Fitting a nanobody to a HicB-like antitoxin

How do you grip a surface that is both oily and charged? The target here, a HicB-like antitoxin domain protein from Chloroflexota, offers a helix where hydrophobic side chains sit among glutamates, next to a short, mostly polar strand. A binder has to cover that surface while compensating the polar groups for the water they lose.

The target sequence: MRQGEWMEYTVIIRKAPDGFYIASCPLIPEAHAQGKTYEECLANIKEVLELCIEYRKERGEEIPREIEAKKVTVAI

The starting nanobody: QLQLVESGGGLVQAGGSLRLSCTASGSTRVMGWFRQGPGKEREFVAVIVVRDLESYYVDSVKGRFTISRDNAKNTLYLQMNSLKSEDTAVYYCAALKGTNDNRIYWGKGTRVTVSS

Computed backbone of the complex, before any changes:
Amino acid sequence: MRQGEWMEYTVIIRKAPDGFYIASCPLIPEAHAQGKTYEECLANIKEVLELCIEYRKERGEEIPREIEAKKVTVAI
Amino acid sequence: QLQLVESGGGLVQAGGSLRLSCTASGSTRVMGWFRQGPGKEREFVAVIVVRDLESYYVDSVKGRFTISRDNAKNTLYLQMNSLKSEDTAVYYCAALKGTNDNRIYWGKGTRVTVSS
Repeated sequence: MRQGEWMEYTVIIRKAPDGFYIASCPLIPEAHAQGKTYEECLANIKEVLELCIEYRKERGEEIPREIEAKKVTVAI
Repeated sequence: QLQLVESGGGLVQAGGSLRLSCTASGSTRVMGWFRQGPGKEREFVAVIVVRDLESYYVDSVKGRFTISRDNAKNTLYLQMNSLKSEDTAVYYCAALKGTNDNRIYWGKGTRVTVSS
């Protein structure tokens, strides 16, 4: 891949009971991060995603492309 | 070229402890430990973000392993406690170099053998 090429991934960020933010990425499920603030958590998951994606490339694994993230309303 | 040199592997009885080290020859932005057990694919173990030293672990090692970094020495550590036979593997240090380089740099690995 060339310098300056990038892709976007949806991350799921939640606040844990201890106040930390926790992030994960549905299409790259091994990528997780945490941070004391929302902004730190977002920066951290970016770093972890870059490591995880590069590892997939080294193994010859396909890098999934995200088509769309949708919210679906359900009865609870 | 970023160089990563691991040390600290060895033979240990189940329930025992080992501390792995990995010294980097230059700046890194994220570092981690991966491992490859007999007949298995290399798998993620733990990661630390260099900027704020926040870390994350695969579930199977949470509470038993601790990743840390000494920024002054450019050295990554993995403290492994309560070792189990399933922790037997070659452990690899991995890093992303500073900005504008997404290539993973790997150490040669250090072997950990846990006997029962």

All structures and binding effects here are predicted by computation, and none is measured in a lab. Numbering runs sequentially along each chain, without an antibody scheme. Each mutant is built on and compared with the reference, the best design so far.

1. Binder Arg29 forms salt bridges with target Glu47 and Glu50, while binder Leu96 rests on target Glu50 and Leu51. Does predicted binding rise after R29L+L96G? No, it falls sharply. No reliable pose emerges. Losing both charge pairing and hydrophobic cover is a likely cause, though the two cannot be separated.

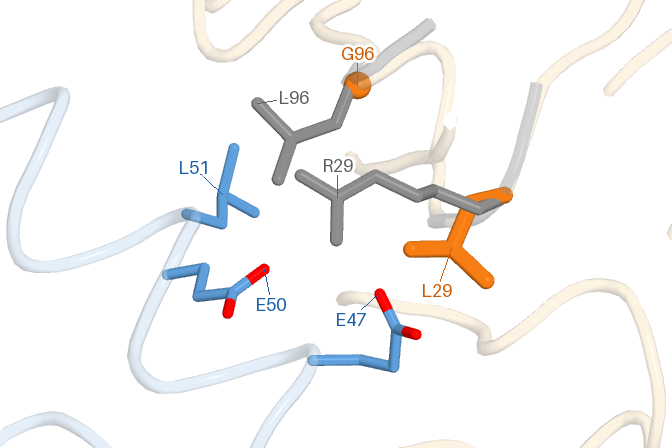
R29L+L96G laid onto the reference pose near target Glu47, Glu50 and Leu51, with old side chains gray, new ones orange and target residues blue. In every panel, a dashed line is a polar contact in that particular model; the text goes by what most predictions agree on, which may be fewer bonds.

2. Binder Val49 lies against target Asn44 and Glu47, and binder Arg103 grazes target Glu54. Which way, if any, does V49T+R103K move modelled binding? Downward. The binder can no longer be placed with confidence. Threonine's hydroxyl may suit valine's packed position poorly, but the lysine could also contribute.

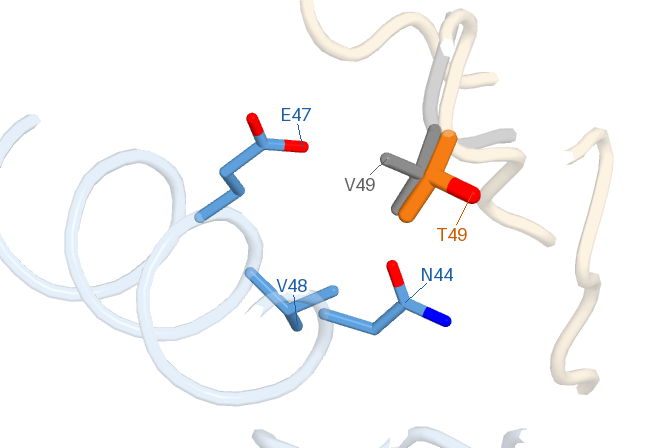
V49T beside target Asn44, Glu47 and Val48.

3. Binder Arg29 pairs with two target glutamates, binder Val47 touches target Val48, and binder Ser55 brushes target Gln34. What is the predicted outcome of R29N+V47Y+S55N? A large reduction in binding. There is no dependable pose to inspect, but asparagine cannot form salt bridges, and tyrosine may crowd the valine's spot.

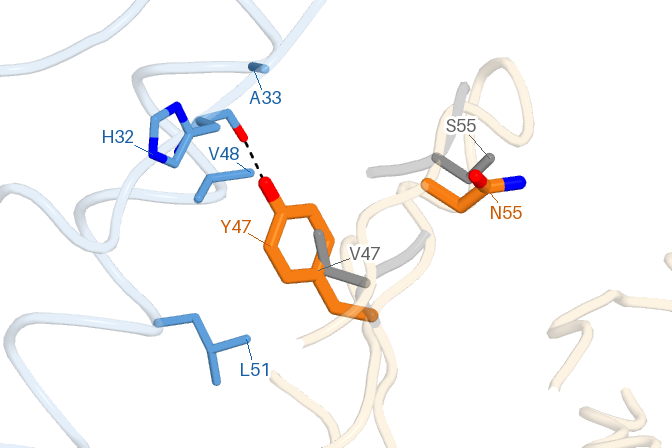
V47Y+S55N near target His32, Ala33, Val48 and Leu51.

4. Binder Ile104 nestles among target Leu51, Glu54, Tyr55 and Glu58. Does I104R raise computed binding? It doesn't; it lowers it greatly. No convincing complex results. Despite the nearby glutamates, a long, charged side chain probably fits badly against the leucine and tyrosine.

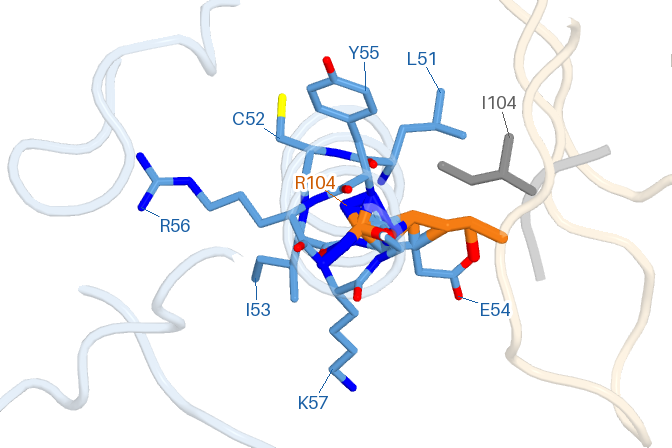
I104R along the target helix at Leu51, Glu54, Tyr55 and Glu58.

5. Does predicted binding rise after I104G, which removes that same isoleucine side chain from the target helix? Yes, it rises, and this mutant becomes the reference. The backbone of binder Gly104 hydrogen-bonds to target Glu54. Binder Val30, Arg42 and Phe44 gain contacts with target Glu47, Arg59 and Glu30, respectively, suggesting that less bulk lets the nanobody settle more snugly.

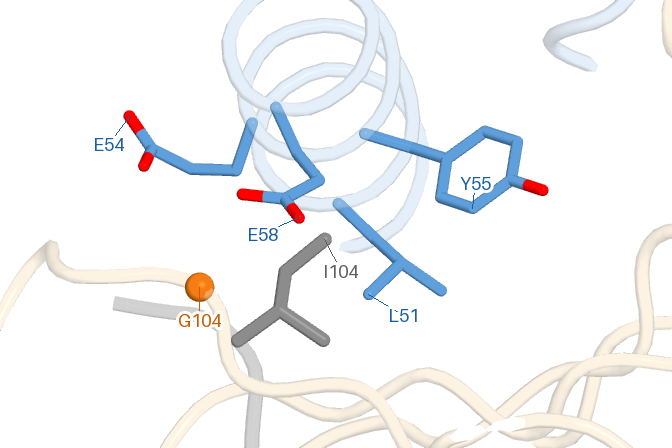
I104G facing target Leu51, Glu54, Tyr55 and Glu58.

6. Binder Glu54 touches and hydrogen-bonds to target Gln34, binder Tyr56 leans on target His32, and binder Gly98 has no lasting contact. Where does E54M+Y56N+G98D take modelled binding? Upward, and all three edits carry forward. Binder Met54 spreads over target Ala33, Gln34 and Asn44. Binder Asn56 keeps the histidine contact and hydrogen-bonds to target Gln34, as does the backbone of binder Ser55. Binder Asp98 finds no steady partner, and binder Val49 leaves target Asn44. A better fit along the strand plausibly explains the joint gain.

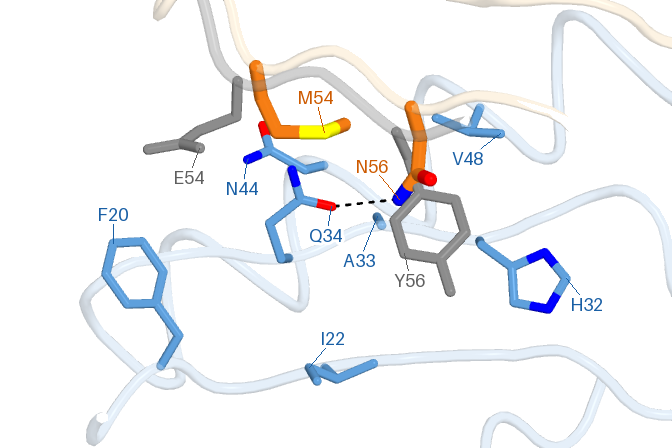
E54M+Y56N against target His32, Ala33, Gln34 and Asn44.

7. Binder Gly32 only just reaches target Leu51. What is the expected effect of G32K on binding? A steep reduction. The pose becomes uncertain, probably because lysine forces bulk and charge into a tight space beside the leucine.

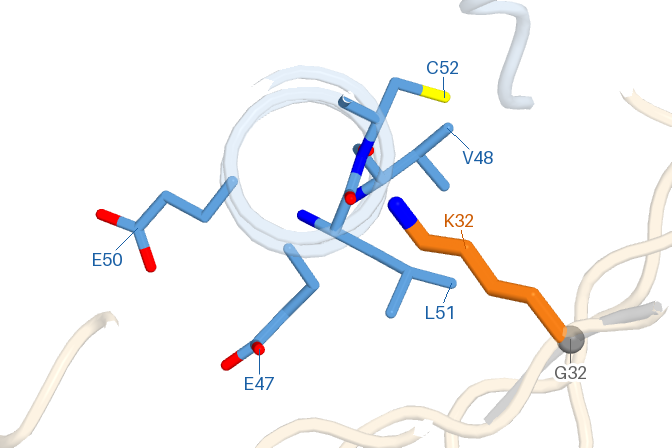
G32K laid onto the reference pose near target Glu47, Val48 and Leu51.

8. Binder Met54 covers target Ala33, Gln34 and Asn44, while binder Asn56 engages target His32 and Gln34. Does M54L+N56G raise predicted binding? It doesn't; binding drops a long way. The leucine touches target Phe20 and Gly35 instead, and the glycine hardly reaches target His32. Binder Val49 regains target Asn44, but binder Trp106 loses its hydrogen bond to target Glu58. Either edit could be loosening the hold on the strand.

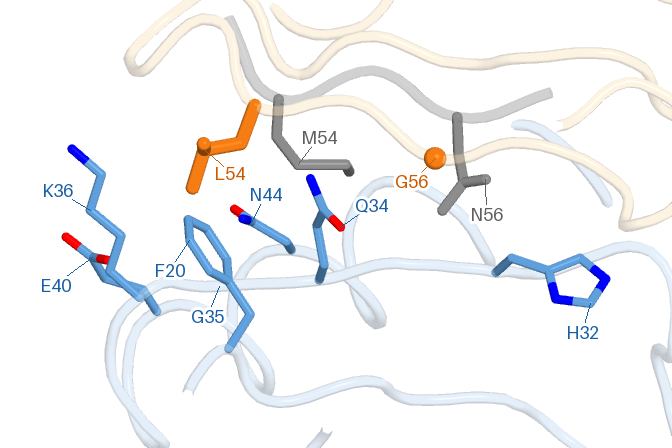
M54L+N56G with target Phe20, His32, Gln34 and Gly35.

9. Binder Gly104 bonds to target Glu54 through its backbone. Does computed binding rise after G104K? No, it falls heavily. As with arginine here, no trustworthy pose appears, which suggests that room matters more at this position than complementary charge.

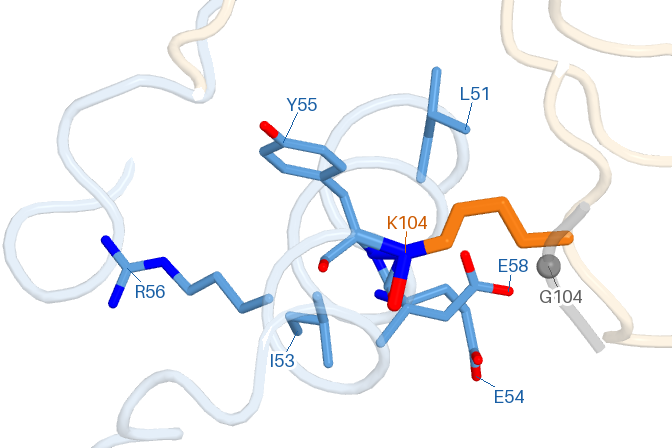
G104K beside target Leu51, Glu54, Tyr55 and Glu58.

10. Binder Ser55 makes a backbone hydrogen bond to target Gln34, and binder Lys97 has no stable contact. In what direction, if any, does S55T+K97P move predicted binding? Upward, so both edits join the reference. The threonine keeps the backbone bond and the proline gains no steady partner, so contacts do not explain the gain. Proline might stiffen its loop in a useful shape.

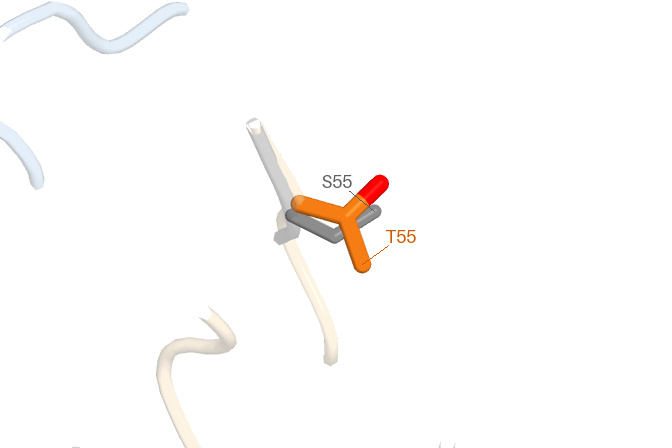
S55T, with no target residue near enough to be drawn.

11. Binder Arg29 pairs with target Glu47 and Glu50, binder Val30 rests on target Glu47 and Leu51, and binder Ala95 skims that leucine. What is the modelled outcome of R29Y+V30I+A95E? A large loss of binding. The nanobody adopts a different pose, with its Tyr29 grazing target Gln34, its Ile30 on target His32 and its Glu95 without a steady contact. Removing a positive charge and adding a negative one may drive it from the acidic helix.

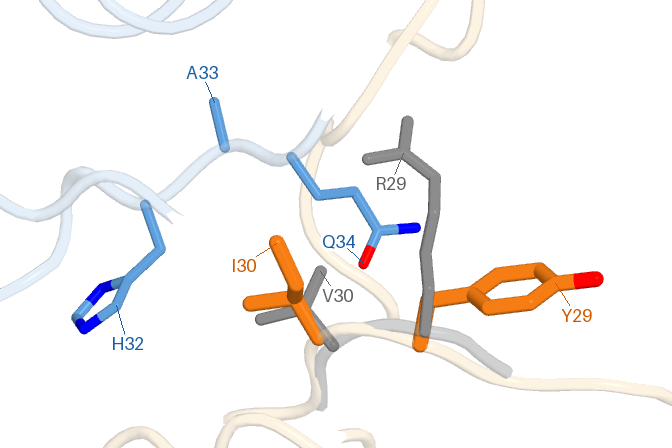
R29Y+V30I near target His32, Ala33 and Gln34, with the reference binder laid onto the new pose.

12. Binder Met54 lies across target Ala33, Gln34 and Asn44. Does the reversion M54E raise expected binding? It doesn't; it lowers it markedly. The glutamate hydrogen-bonds to target Gln34 and binder Val49 recovers target Asn44, but binder Thr55 and Asn56 both lose their bonds to that glutamine. This single edit shows that methionine matters here, perhaps by seating its neighbors against the strand.

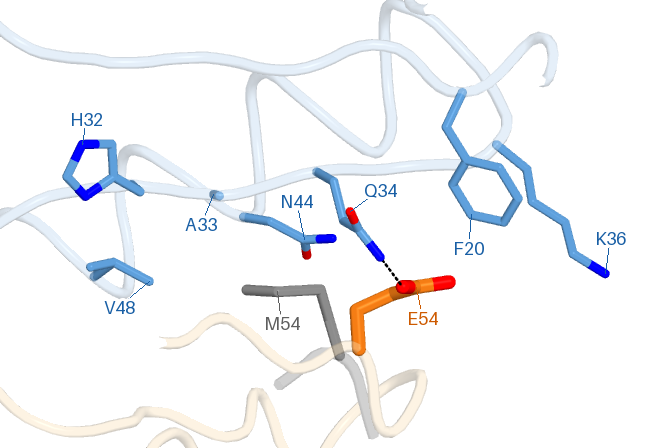
M54E among target Ala33, Gln34 and Asn44.

13. Binder Arg29 bridges target Glu47 and Glu50, and binder Asn56 contacts target His32 and Gln34. Does predicted binding rise after R29K+N56D? No, it falls steeply. The pose shifts: the lysine pairs only with target Glu50, the aspartate keeps only the histidine contact, and binder Val49 loses target Glu47. Each seemingly conservative edit gives up a polar link, so both may share the blame.

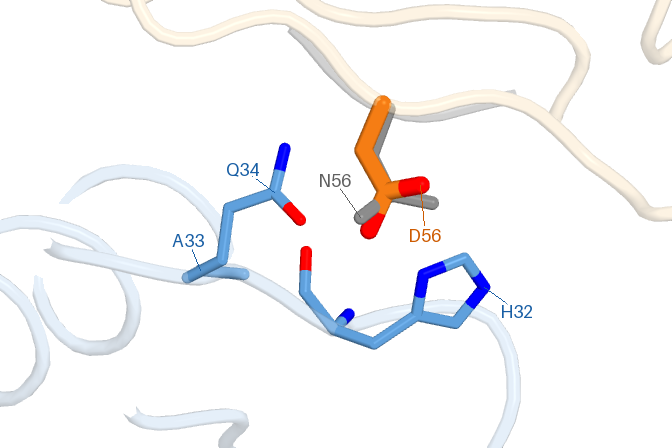
N56D next to target His32, Ala33 and Gln34.

14. Binder Thr55 holds target Gln34 by a backbone hydrogen bond. Which way, if any, does T55V move computed binding? Neither; it stays about level, and the reference keeps threonine. Valine makes the same backbone bond, so the hydroxyl appears dispensable.

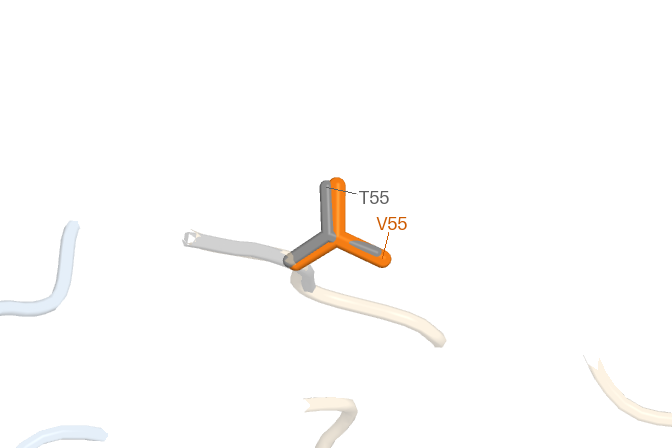
T55V, with no target residue within drawing range.

15. Binder Arg29 lies along target Glu47 and forms salt bridges with it and Glu50. What is the predicted outcome of R29Y alone? A large reduction in binding. Tyrosine still touches target Glu47 and hydrogen-bonds to Glu50, and binder Arg51 gains a salt bridge to target Glu47. These apparently cannot replace one positive group engaging both acids.

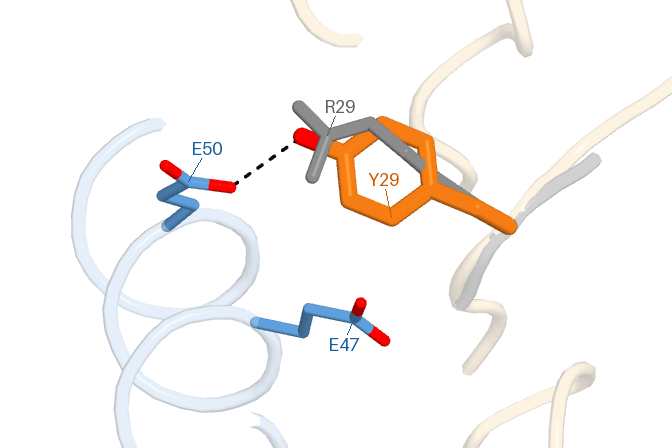
R29Y facing target Glu47 and Glu50.

16. Binder Met54 covers target Ala33, Gln34 and Asn44, binder Asn56 meets target His32 and Gln34, and binder Gly104 bonds to target Glu54. Does M54S+N56Y+G104I raise modelled binding? It doesn't; it lowers it greatly. The serine hydrogen-bonds to target Asn44 and the Gln34 backbone, the tyrosine covers target His32 and Ala33, and the isoleucine resumes its old helix contacts. Binder Arg42, Val49 and Asn102 add contacts too, so the loss is not obvious from the interface. It does fit the earlier preferences for binder Met54 and Gly104.

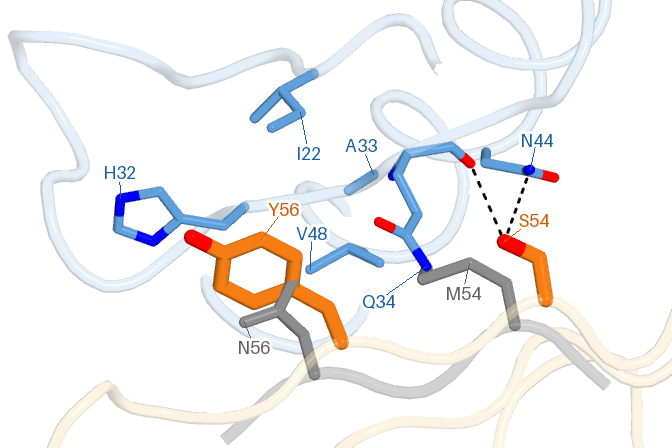
M54S+N56Y near target His32, Ala33, Gln34 and Asn44.

The best design overall is mutant 10, which carries E54M+S55T+Y56N+K97P+G98D+I104G. Its interface is confidently modelled, and it is predicted to bind far better than the start.

Its sequence: QLQLVESGGGLVQAGGSLRLSCTASGSTRVMGWFRQGPGKEREFVAVIVVRDLMTNYVDSVKGRFTISRDNAKNTLYLQMNSLKSEDTAVYYCAALPDTNDNRGYWGKGTRVTVSS

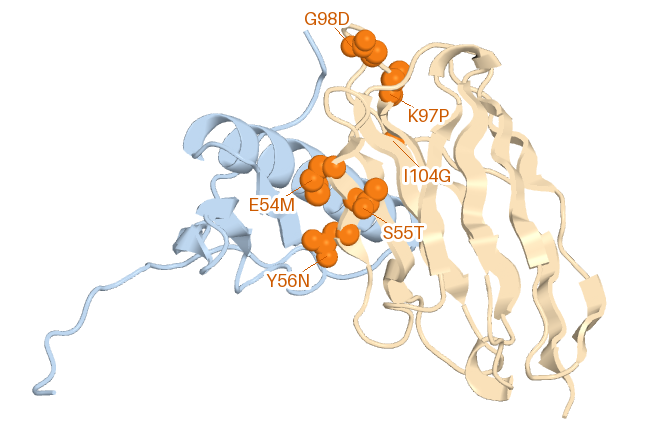
The final complex, with the target pale blue, the binder pale orange and side chains that differ from the start as orange spheres.

So what does this target want? Along the helix, the predictions favor arginine at binder position 29, pairing with target Glu47 and Glu50. Binder Val30, Phe34, Val47 and Leu96 cover the hydrophobic patch of target Val48, Leu51 and Tyr55. Hydrogen bonds flank it, from binder Arg51 and Asp52 to target Asn44 and from binder Trp106 to target Glu58, although none of these supporting residues is tested alone.

Along the strand, the predictions favor a flexible, nonpolar methionine at binder position 54, accompanied by hydrogen bonds to target Gln34 from binder Asn56 and the backbone at 55, where threonine and valine serve about equally. They also favor glycine at binder positions 32 and 104. The things to avoid are long, positive side chains at those two spots, however inviting the target's glutamates look, and edits that give up binder Arg29's salt bridges or Met54's packing.